Designing a minibinder against a DUF1832 domain protein from Bacillaceae

Problem: What are the two chains, and where do they meet?

Solution: The target is a DUF1832 domain-containing protein from Bacillaceae, and the sequence shown may be one domain of it.

Target sequence: MAGMKLSKNGFEILQRVMAELEMERPDVLRLAFAKGLTESELIQEREKEEMANIDIPVSVIAKGDDIVLIKHLLIDKVQTQINDEALDKLIISCIEQGLEIMNEELNQLTGADSYFFYLLEKHGIA

The binder is a minibinder of 63 residues, built from three helices.

Starting binder sequence: MSEELTEDERRRRFYRSLSKRGKREFIKLIAFVIFSDYVVKNASKLGEEGIERALRLALLFLR

Predicted structure:
Amino acid sequence: MAGMKLSKNGFEILQRVMAELEMERPDVLRLAFAKGLTESELIQEREKEEMANIDIPVSVIAKGDDIVLIKHLLIDKVQTQINDEALDKLIISCIEQGLEIMNEELNQLTGADSYFFYLLEKHGIA
Amino acid sequence: MSEELTEDERRRRFYRSLSKRGKREFIKLIAFVIFSDYVVKNASKLGEEGIERALRLALLFLR
Repeated sequence: MAGMKLSKNGFEILQRVMAELEMERPDVLRLAFAKGLTESELIQEREKEEMANIDIPVSVIAKGDDIVLIKHLLIDKVQTQINDEALDKLIISCIEQGLEIMNEELNQLTGADSYFFYLLEKHGIA
Repeated sequence: MSEELTEDERRRRFYRSLSKRGKREFIKLIAFVIFSDYVVKNASKLGEEGIERALRLALLFLR
């Protein structure tokens, strides 16, 4: 299966986060998926938009049979069955939305190193 | 006489002191915290099986 495609905007955010936080691409994508799943009210297949010339392998998020866990979590989130074709589109949409959330959070902060501790405060039990 | 580091300066020194692998492990922990937040906020909707799946995925991110 070919990889999932990010929008041009999503790719720009991905590159920003990688640079500012000194993170590798797979780590940003995993963090973005977690953010999108947790903070988005709704995850939907995205409308047509300009796509970056990059393919993201699904194995970044889940390898082999682990994709079943992702599918069921997305079913729980969207409250409907998901066929295999839609699964990839919803995974990348979740990542895209997570990247957008992270980008806005970074805009609000004065330093990138503070971002991880901001996340701990926001999502942790304090 | 040295001034105490601000909390932001302490956080920067901590993160910068981590090796590349250490930074990766820290990021995995952050992702786990975020997934745990999802589970807490959605426990009734997820049910026992959904909670187990979310926690299993969070643990996969720690590996």

The structures here are computed, and so is every verdict of better or worse: each rests on a predicted interface, not on a measured affinity.

The site on the target is mostly helical. One part runs from L21 to E39 and mixes nonpolar residues (L31, F33, A34, L37) with charged ones (D27, R30, K35). A second part, I61 to K77, offers L69, I70 and L73 beside D66, H72 and D76. A third, D113 to H123, presents F116, F117, L119 and L120 with D113 and E121 close by. In the starting model, binder helix 1 faces the third part, helix 2 runs through the middle of the site, and helix 3 lies against the second part and R30.

Problem: Binder I27, on helix 2, touches target M23 and F116. Could I27Q give the binder a tighter hold on the target?

Solution: Yes, a tighter hold is predicted, and I27Q joins the best design so far. Q27 still touches M23 and F116. Elsewhere, binder Y15 loses its hydrogen bond to the backbone of L21, and binder K20 loses its salt bridge with target E24. The contacts therefore don't explain the gain.

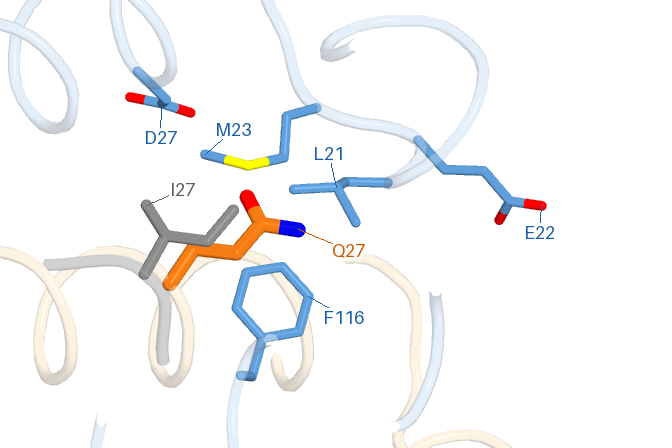
Close-up of I27Q with target residues L21, E22, M23, D27 and F116; the old side chain is gray, the new one orange and the target blue. In every panel, a dashed line is a polar contact in that particular model; the description keeps to bonds found in a majority of the models.

Problem: Binder R11, on helix 1, touches F117 and forms a salt bridge with E121. Binder I30, on helix 2, sits against F116, L119 and L120. How does the pair R11H and I30V alter the way the binder recognises the target?

Solution: Recognition is expected to worsen, so neither mutation is kept. H11 still meets F117 but no longer pairs with E121, while V30 keeps all three of its neighbours. The lost salt bridge is the likelier cause, though this step can't separate the two mutations.

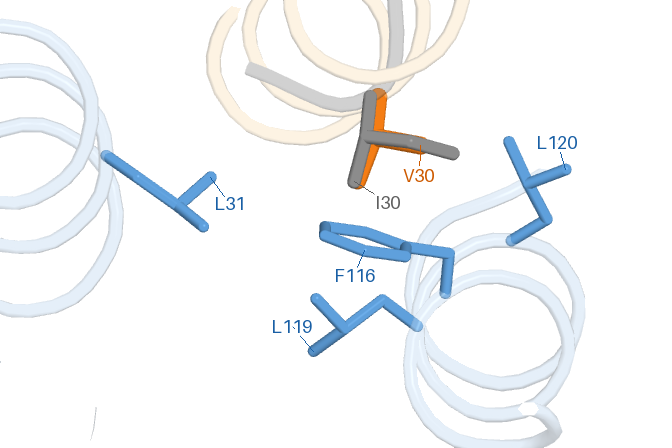
Close-up of I30V with target residues L31, F116, L119 and L120.

Problem: Binder F26, on helix 2, touches F116, F117 and L120, and I30 lies one turn further along. True or false: the variant with F26L and I30E would outperform the best design so far in binding the target.

Solution: False; it is predicted to underperform by a wide margin, and both mutations are dropped. L26 keeps only F116, and E30 keeps F116 and L119 but loses L120. A negative charge among nonpolar side chains probably costs a good deal, but the smaller L26 may share the blame.

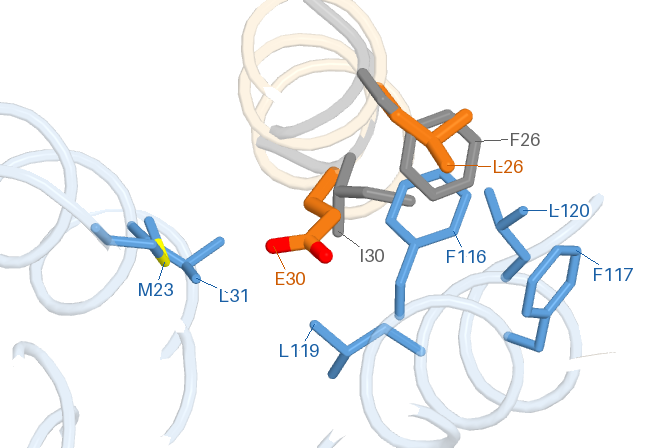
Close-up of F26L and I30E with target residues M23, L31, F116, F117, L119 and L120.

Problem: Binder R53, on helix 3, touches L69 and H72 and forms a salt bridge with D76. R11 still pairs with E121. Could R11H together with R53F give the binder a tighter hold?

Solution: No, the model expects a looser hold, and the best design so far stands. F53 still rests on L69 and H72, and H11 on F117, but both salt bridges are gone. Losing two charge pairs is a plausible reason; which one matters more stays open.

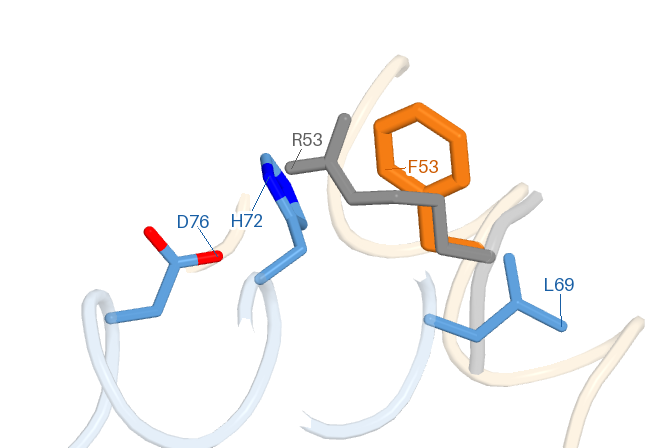
Close-up of R53F with target residues L69, H72 and D76.

Problem: Binder I34, on helix 2, touches L31, A34, K35, L119 and H123, and its backbone hydrogen-bonds to T38. Binder K41, near the end of that helix, has no steady contact. How do I34V and K41R together alter recognition of the target?

Solution: Recognition is predicted to improve, and both mutations are carried forward. V34 gives up only L119 and keeps the backbone bond. R41 touches T38, and its side chain hydrogen-bonds to the backbone there. The contacts don't settle which mutation helps.

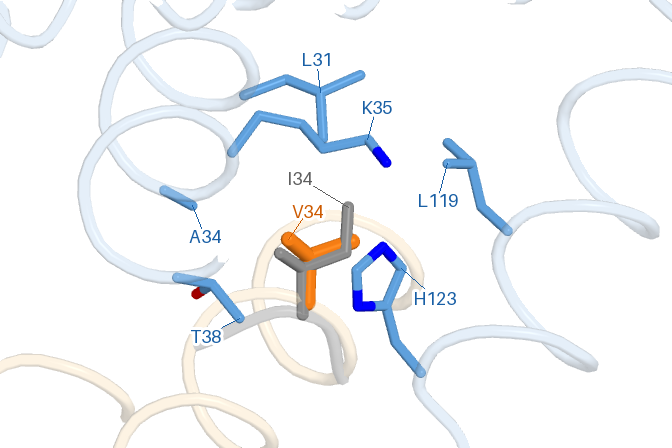
Close-up of I34V with target residues L31, A34, K35, T38, L119 and H123.

Problem: Binder Y38, on helix 2, lies against L37, T38, L73 and K77. True or false: the Y38S variant would outperform the best design so far in binding the target.

Solution: False; it is expected to fall far short, and Y38 stays. S38 still meets L37 and T38, and its backbone gains a hydrogen bond to T38, but L73 and K77 are out of reach. The likely reason is size: serine has none of tyrosine's aromatic bulk.

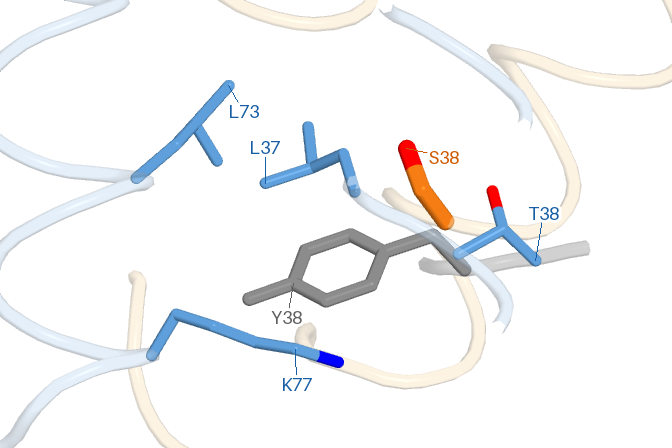
Close-up of Y38S with target residues L37, T38, L73 and K77.

Problem: Binder K28, on helix 2, has no steady contact. Binder F35, on the same helix, touches A34, L37 and L73. Could K28R and F35M together give the binder a tighter hold?

Solution: Yes, a tighter hold is predicted, and both mutations enter the best design so far. R28 forms a salt bridge with D27, although it also sits near the like charge of target R30. M35 keeps A34 and L37 but leaves L73. The new salt bridge is a reasonable explanation, yet F35M can't be ruled out as a contributor.

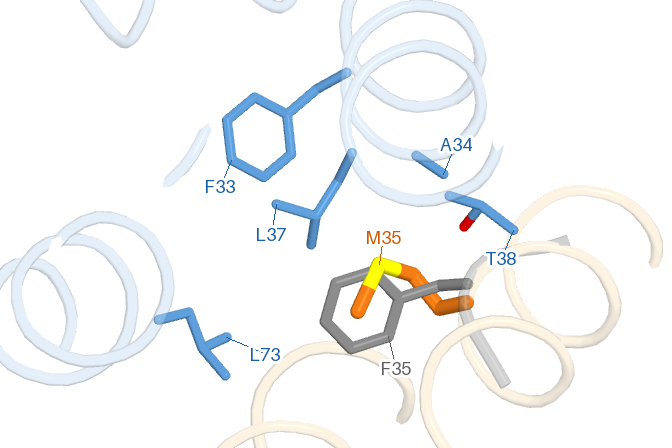
Close-up of F35M with target residues F33, A34, L37, T38 and L73.

Problem: Binder R53 now touches L69, H72 and L73. How does R53Y, on its own, alter the way the binder recognises the target?

Solution: Recognition is predicted to be about unchanged, so the best design so far keeps R53. Y53 touches the same three residues. Tyrosine is large enough to cover them, which may be why the exchange is neutral.

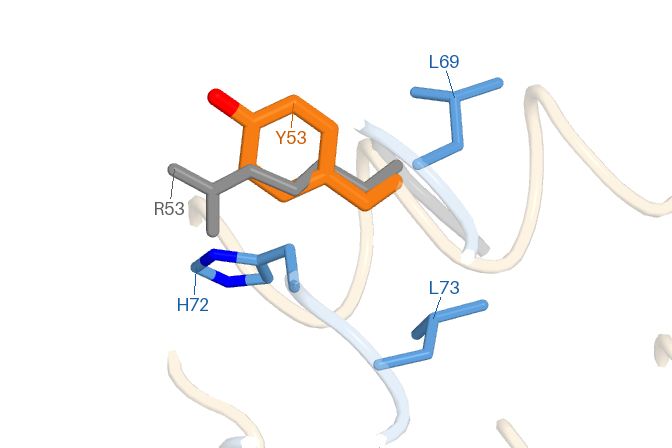
Close-up of R53Y with target residues L69, H72 and L73.

Problem: Near the end of helix 3, binder L60 touches D66, while binder F61 touches R30, F33 and I61. True or false: the variant with L60F and F61L would outperform the best design so far.

Solution: False; it is predicted to underperform, and neither mutation is kept. F60 moves to I61 and A62, and L61 holds on to R30 alone. The smaller leucine at 61 probably fills the space less well, though the two mutations are not tested apart.

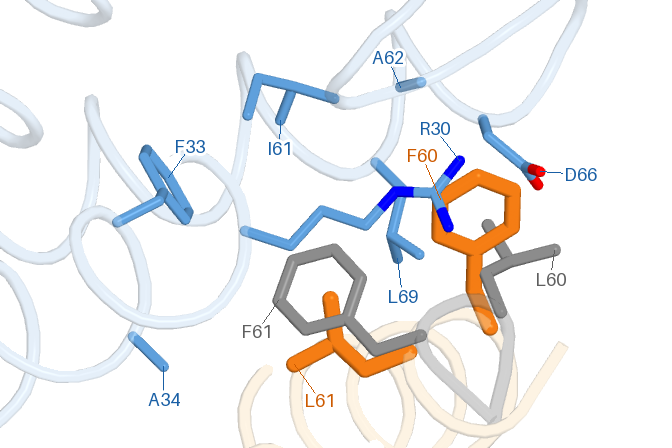
Close-up of L60F and F61L with target residues R30, F33, A34, I61, A62, D66 and L69.

Problem: Binder F26 touches F116, F117 and L120. Binder D37, also on helix 2, touches T38 and H123 and hydrogen-bonds to H123. Could F26Y and D37P together give a tighter hold?

Solution: No, a much looser hold is predicted, and both are set aside. Y26 keeps F116 and F117 but not L120, and P37 has no steady contact at all. Proline lacks the polar side chain that bonded H123 and fits poorly inside a helix, so it is the likelier culprit, though F26Y may add to the loss.

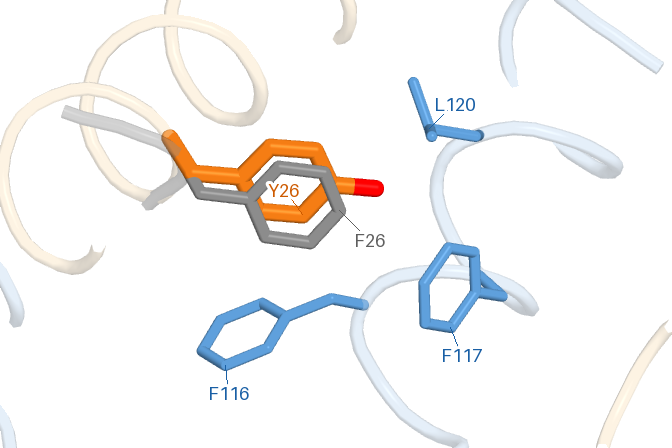
Close-up of F26Y with target residues F116, F117 and L120.

Problem: Binder K20, at the start of helix 2, only brushes target E24. Binder R41 touches T38 and bonds to its backbone. How do K20R and R41L together alter recognition?

Solution: Recognition is expected to stay about the same, and the best design so far is unchanged. R20 makes no steady contact, and L41 just grazes T38. The hydrogen bond from R41 therefore seems to add little, unless K20R offsets its loss.

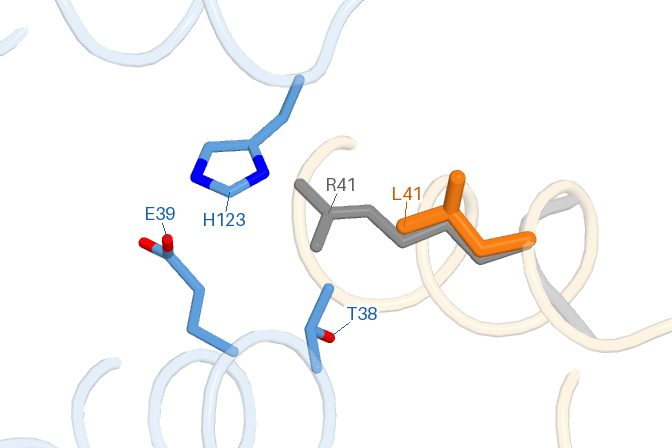
Close-up of R41L with target residues T38, E39 and H123.

Problem: Binder I30 still touches F116, L119 and L120. True or false: with I30V as its only mutation, the variant would outperform the best design so far in binding the target.

Solution: False; the two are predicted to tie, and I30 remains. V30 meets the same three residues, as suits a side chain that is also nonpolar and only slightly smaller. This makes R11H the stronger suspect in the earlier pairing with I30V, although the surrounding design has changed since then.

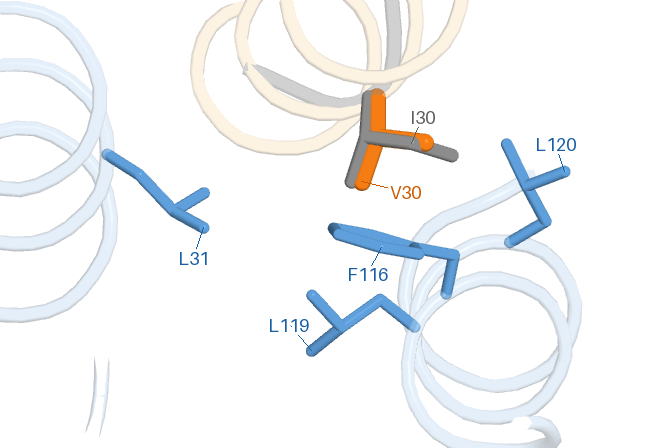
Close-up of I30V, tried alone, with target residues L31, F116, L119 and L120.

Problem: Binder Q27 touches M23 and F116, and its neighbour R28 pairs with D27. Could Q27L and R28K together give the binder a tighter hold?

Solution: No, a looser hold is predicted, and both residues stay as they were. L27 keeps M23 and F116, but K28 has no steady contact, so the salt bridge with D27 disappears. That loss is the likely reason, although a nonpolar residue at 27 may also count against the variant.

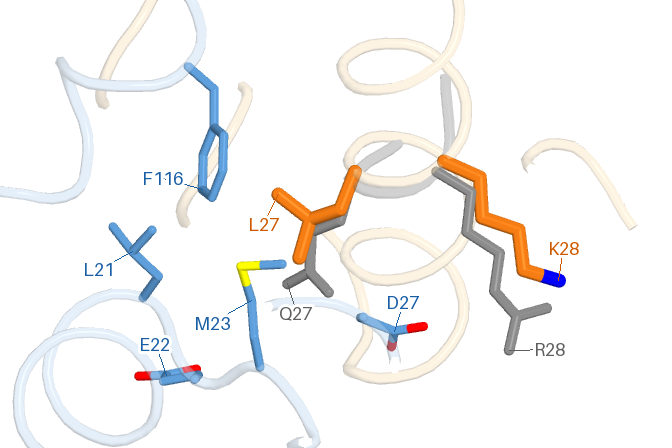
Close-up of Q27L and R28K with target residues L21, E22, M23, D27 and F116.

Problem: R28 pairs with D27, and Y38 rests on L37 and T38. How do R28E and Y38Q together alter the way the binder recognises the target?

Solution: Recognition is predicted to worsen greatly, and neither mutation is carried forward. E28 has no steady contact, while Q38 still touches L37 and T38. E28 puts a negative charge where a positive one paired with D27, and Q38 lacks the aromatic ring; either could do harm, and the step doesn't divide the blame.

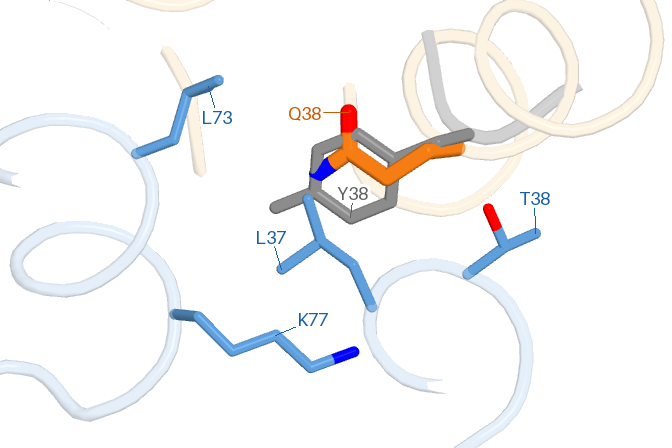
Close-up of Y38Q with target residues L37, T38, L73 and K77.

Problem: Binder V40, late in helix 2, has no steady contact, and binder G50, early in helix 3, barely reaches L73. True or false: the variant with V40R and G50N would outperform the best design so far.

Solution: True; it is predicted to outperform it, and both mutations are carried forward. The R40 side chain hydrogen-bonds to the backbone of H123, and N50 settles against L73. Both new side chains are larger and polar, which probably lets them add contacts, but their shares in the gain are unknown.

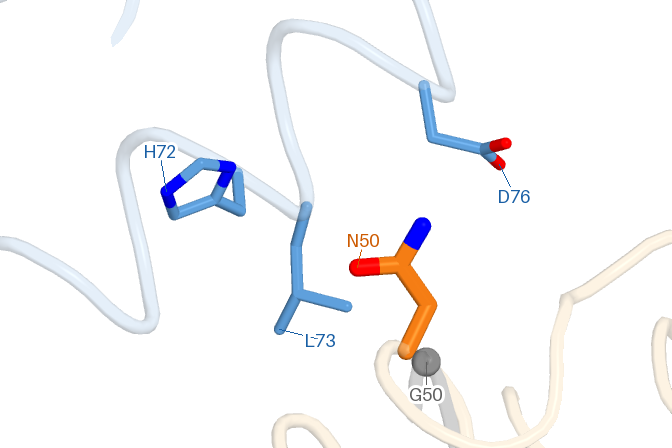
Close-up of G50N with target residues H72, L73 and D76.

Problem: On helix 3, binder R53 touches L69, H72 and L73, and binder L57 touches F33 and I70. Could R53M and L57E together give a tighter hold?

Solution: No, a much looser hold is predicted, and the best design so far stands. M53 keeps L69 and H72, while E57 loses F33 and lies against I70 and L73. A charged residue facing nonpolar ones is the probable problem, but R53M is not cleared.

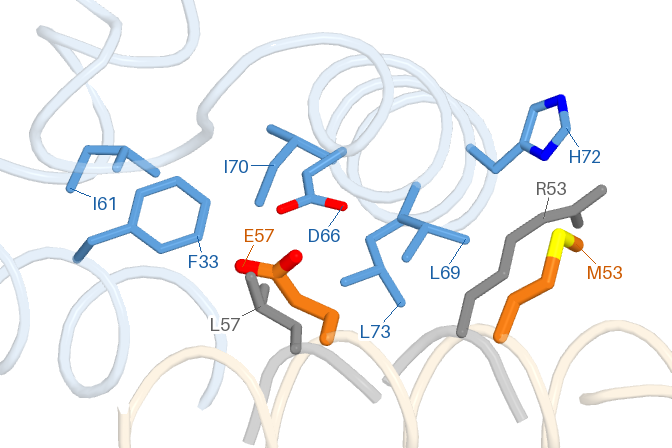
Close-up of R53M and L57E with target residues F33, I61, D66, L69, I70, H72 and L73.

Problem: Binder R16, on helix 1, forms a salt bridge with D113, and N50 touches L73. How do R16Q and N50L together alter recognition?

Solution: Recognition is expected to worsen greatly, so both are rejected. Q16 hardly meets D113, and L50 shifts to H72 and D76. Nonpolar leucine beside charged D76 is a poor match and may explain part of the drop; the lost salt bridge is another candidate.

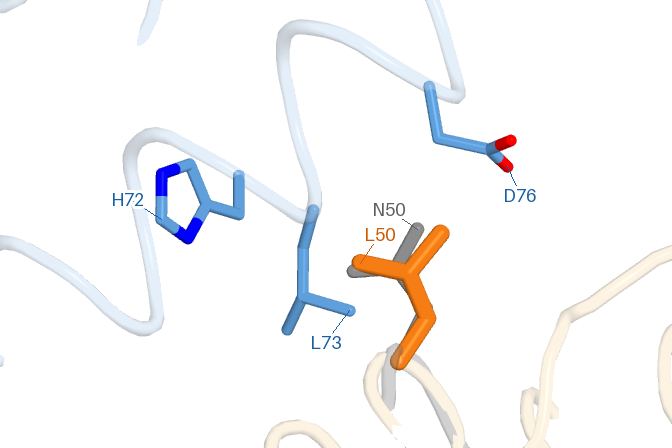
Close-up of N50L with target residues H72, L73 and D76.

Problem: Binder Y15, on helix 1, touches D113 and F116, and R16 pairs with D113. True or false: the variant with Y15W and R16Y would outperform the best design so far in binding the target.

Solution: False; the two are predicted to tie, and Y15 and R16 stay. W15 adds A112 to its contacts, while Y16 has none that are steady. The larger aromatic ring may make up for the lost salt bridge, but the pair can't show this.

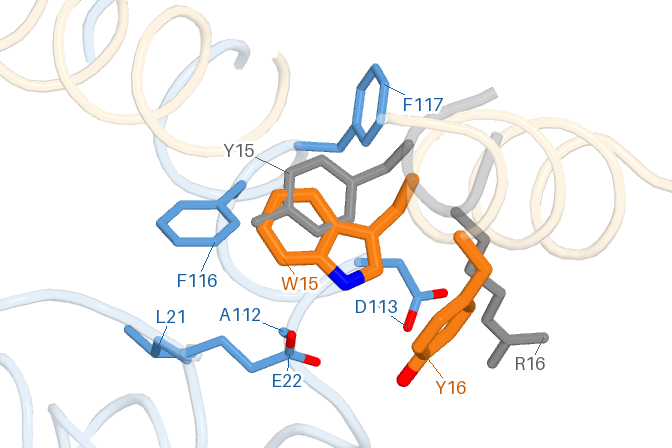
Close-up of Y15W and R16Y with target residues L21, E22, A112, D113, F116 and F117.

Problem: Which design is the overall best, and what does this target want from a binder?

Solution: The overall best carries I27Q, K28R, I34V, F35M, V40R, K41R and G50N, and is predicted to be far better than the start.

Final binder sequence: MSEELTEDERRRRFYRSLSKRGKREFQRLIAFVVMSDYVRRNASKLGEENIERALRLALLFLR

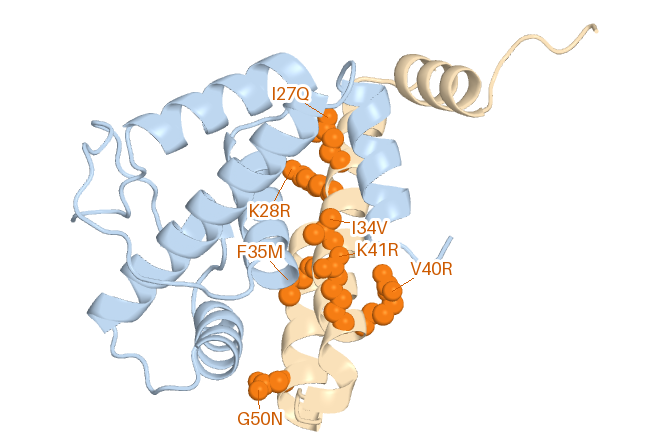
The whole final complex, with the target pale blue, the binder pale orange and the side chains that differ from the start as orange spheres.

The predictions favor a helix 2 that is nonpolar where it meets F116, L119 and L120. Position 30 accepts isoleucine or valine; glutamate there, tried alongside F26L, goes with a large loss. Position 26 is best left as phenylalanine, since both replacements come in failing pairs. Position 38 wants tyrosine: serine alone is costly. D37 is worth keeping for H123, and proline there is best avoided.

Charge should answer charge. Arginine at 28 suits D27, and arginine at 11 suits E121; variants that lose either pairing are predicted to be worse, though always with a second mutation present. The pairing of R16 with D113 looks less essential. Glutamine is favored at 27, for reasons the contacts don't show.

On helix 3, position 57 should stay nonpolar, and F61 looks worth keeping. Position 53 tolerates arginine or tyrosine. Asparagine at 50 appears to suit the surface near L73 better than leucine, with the caution that neither change there is tested alone.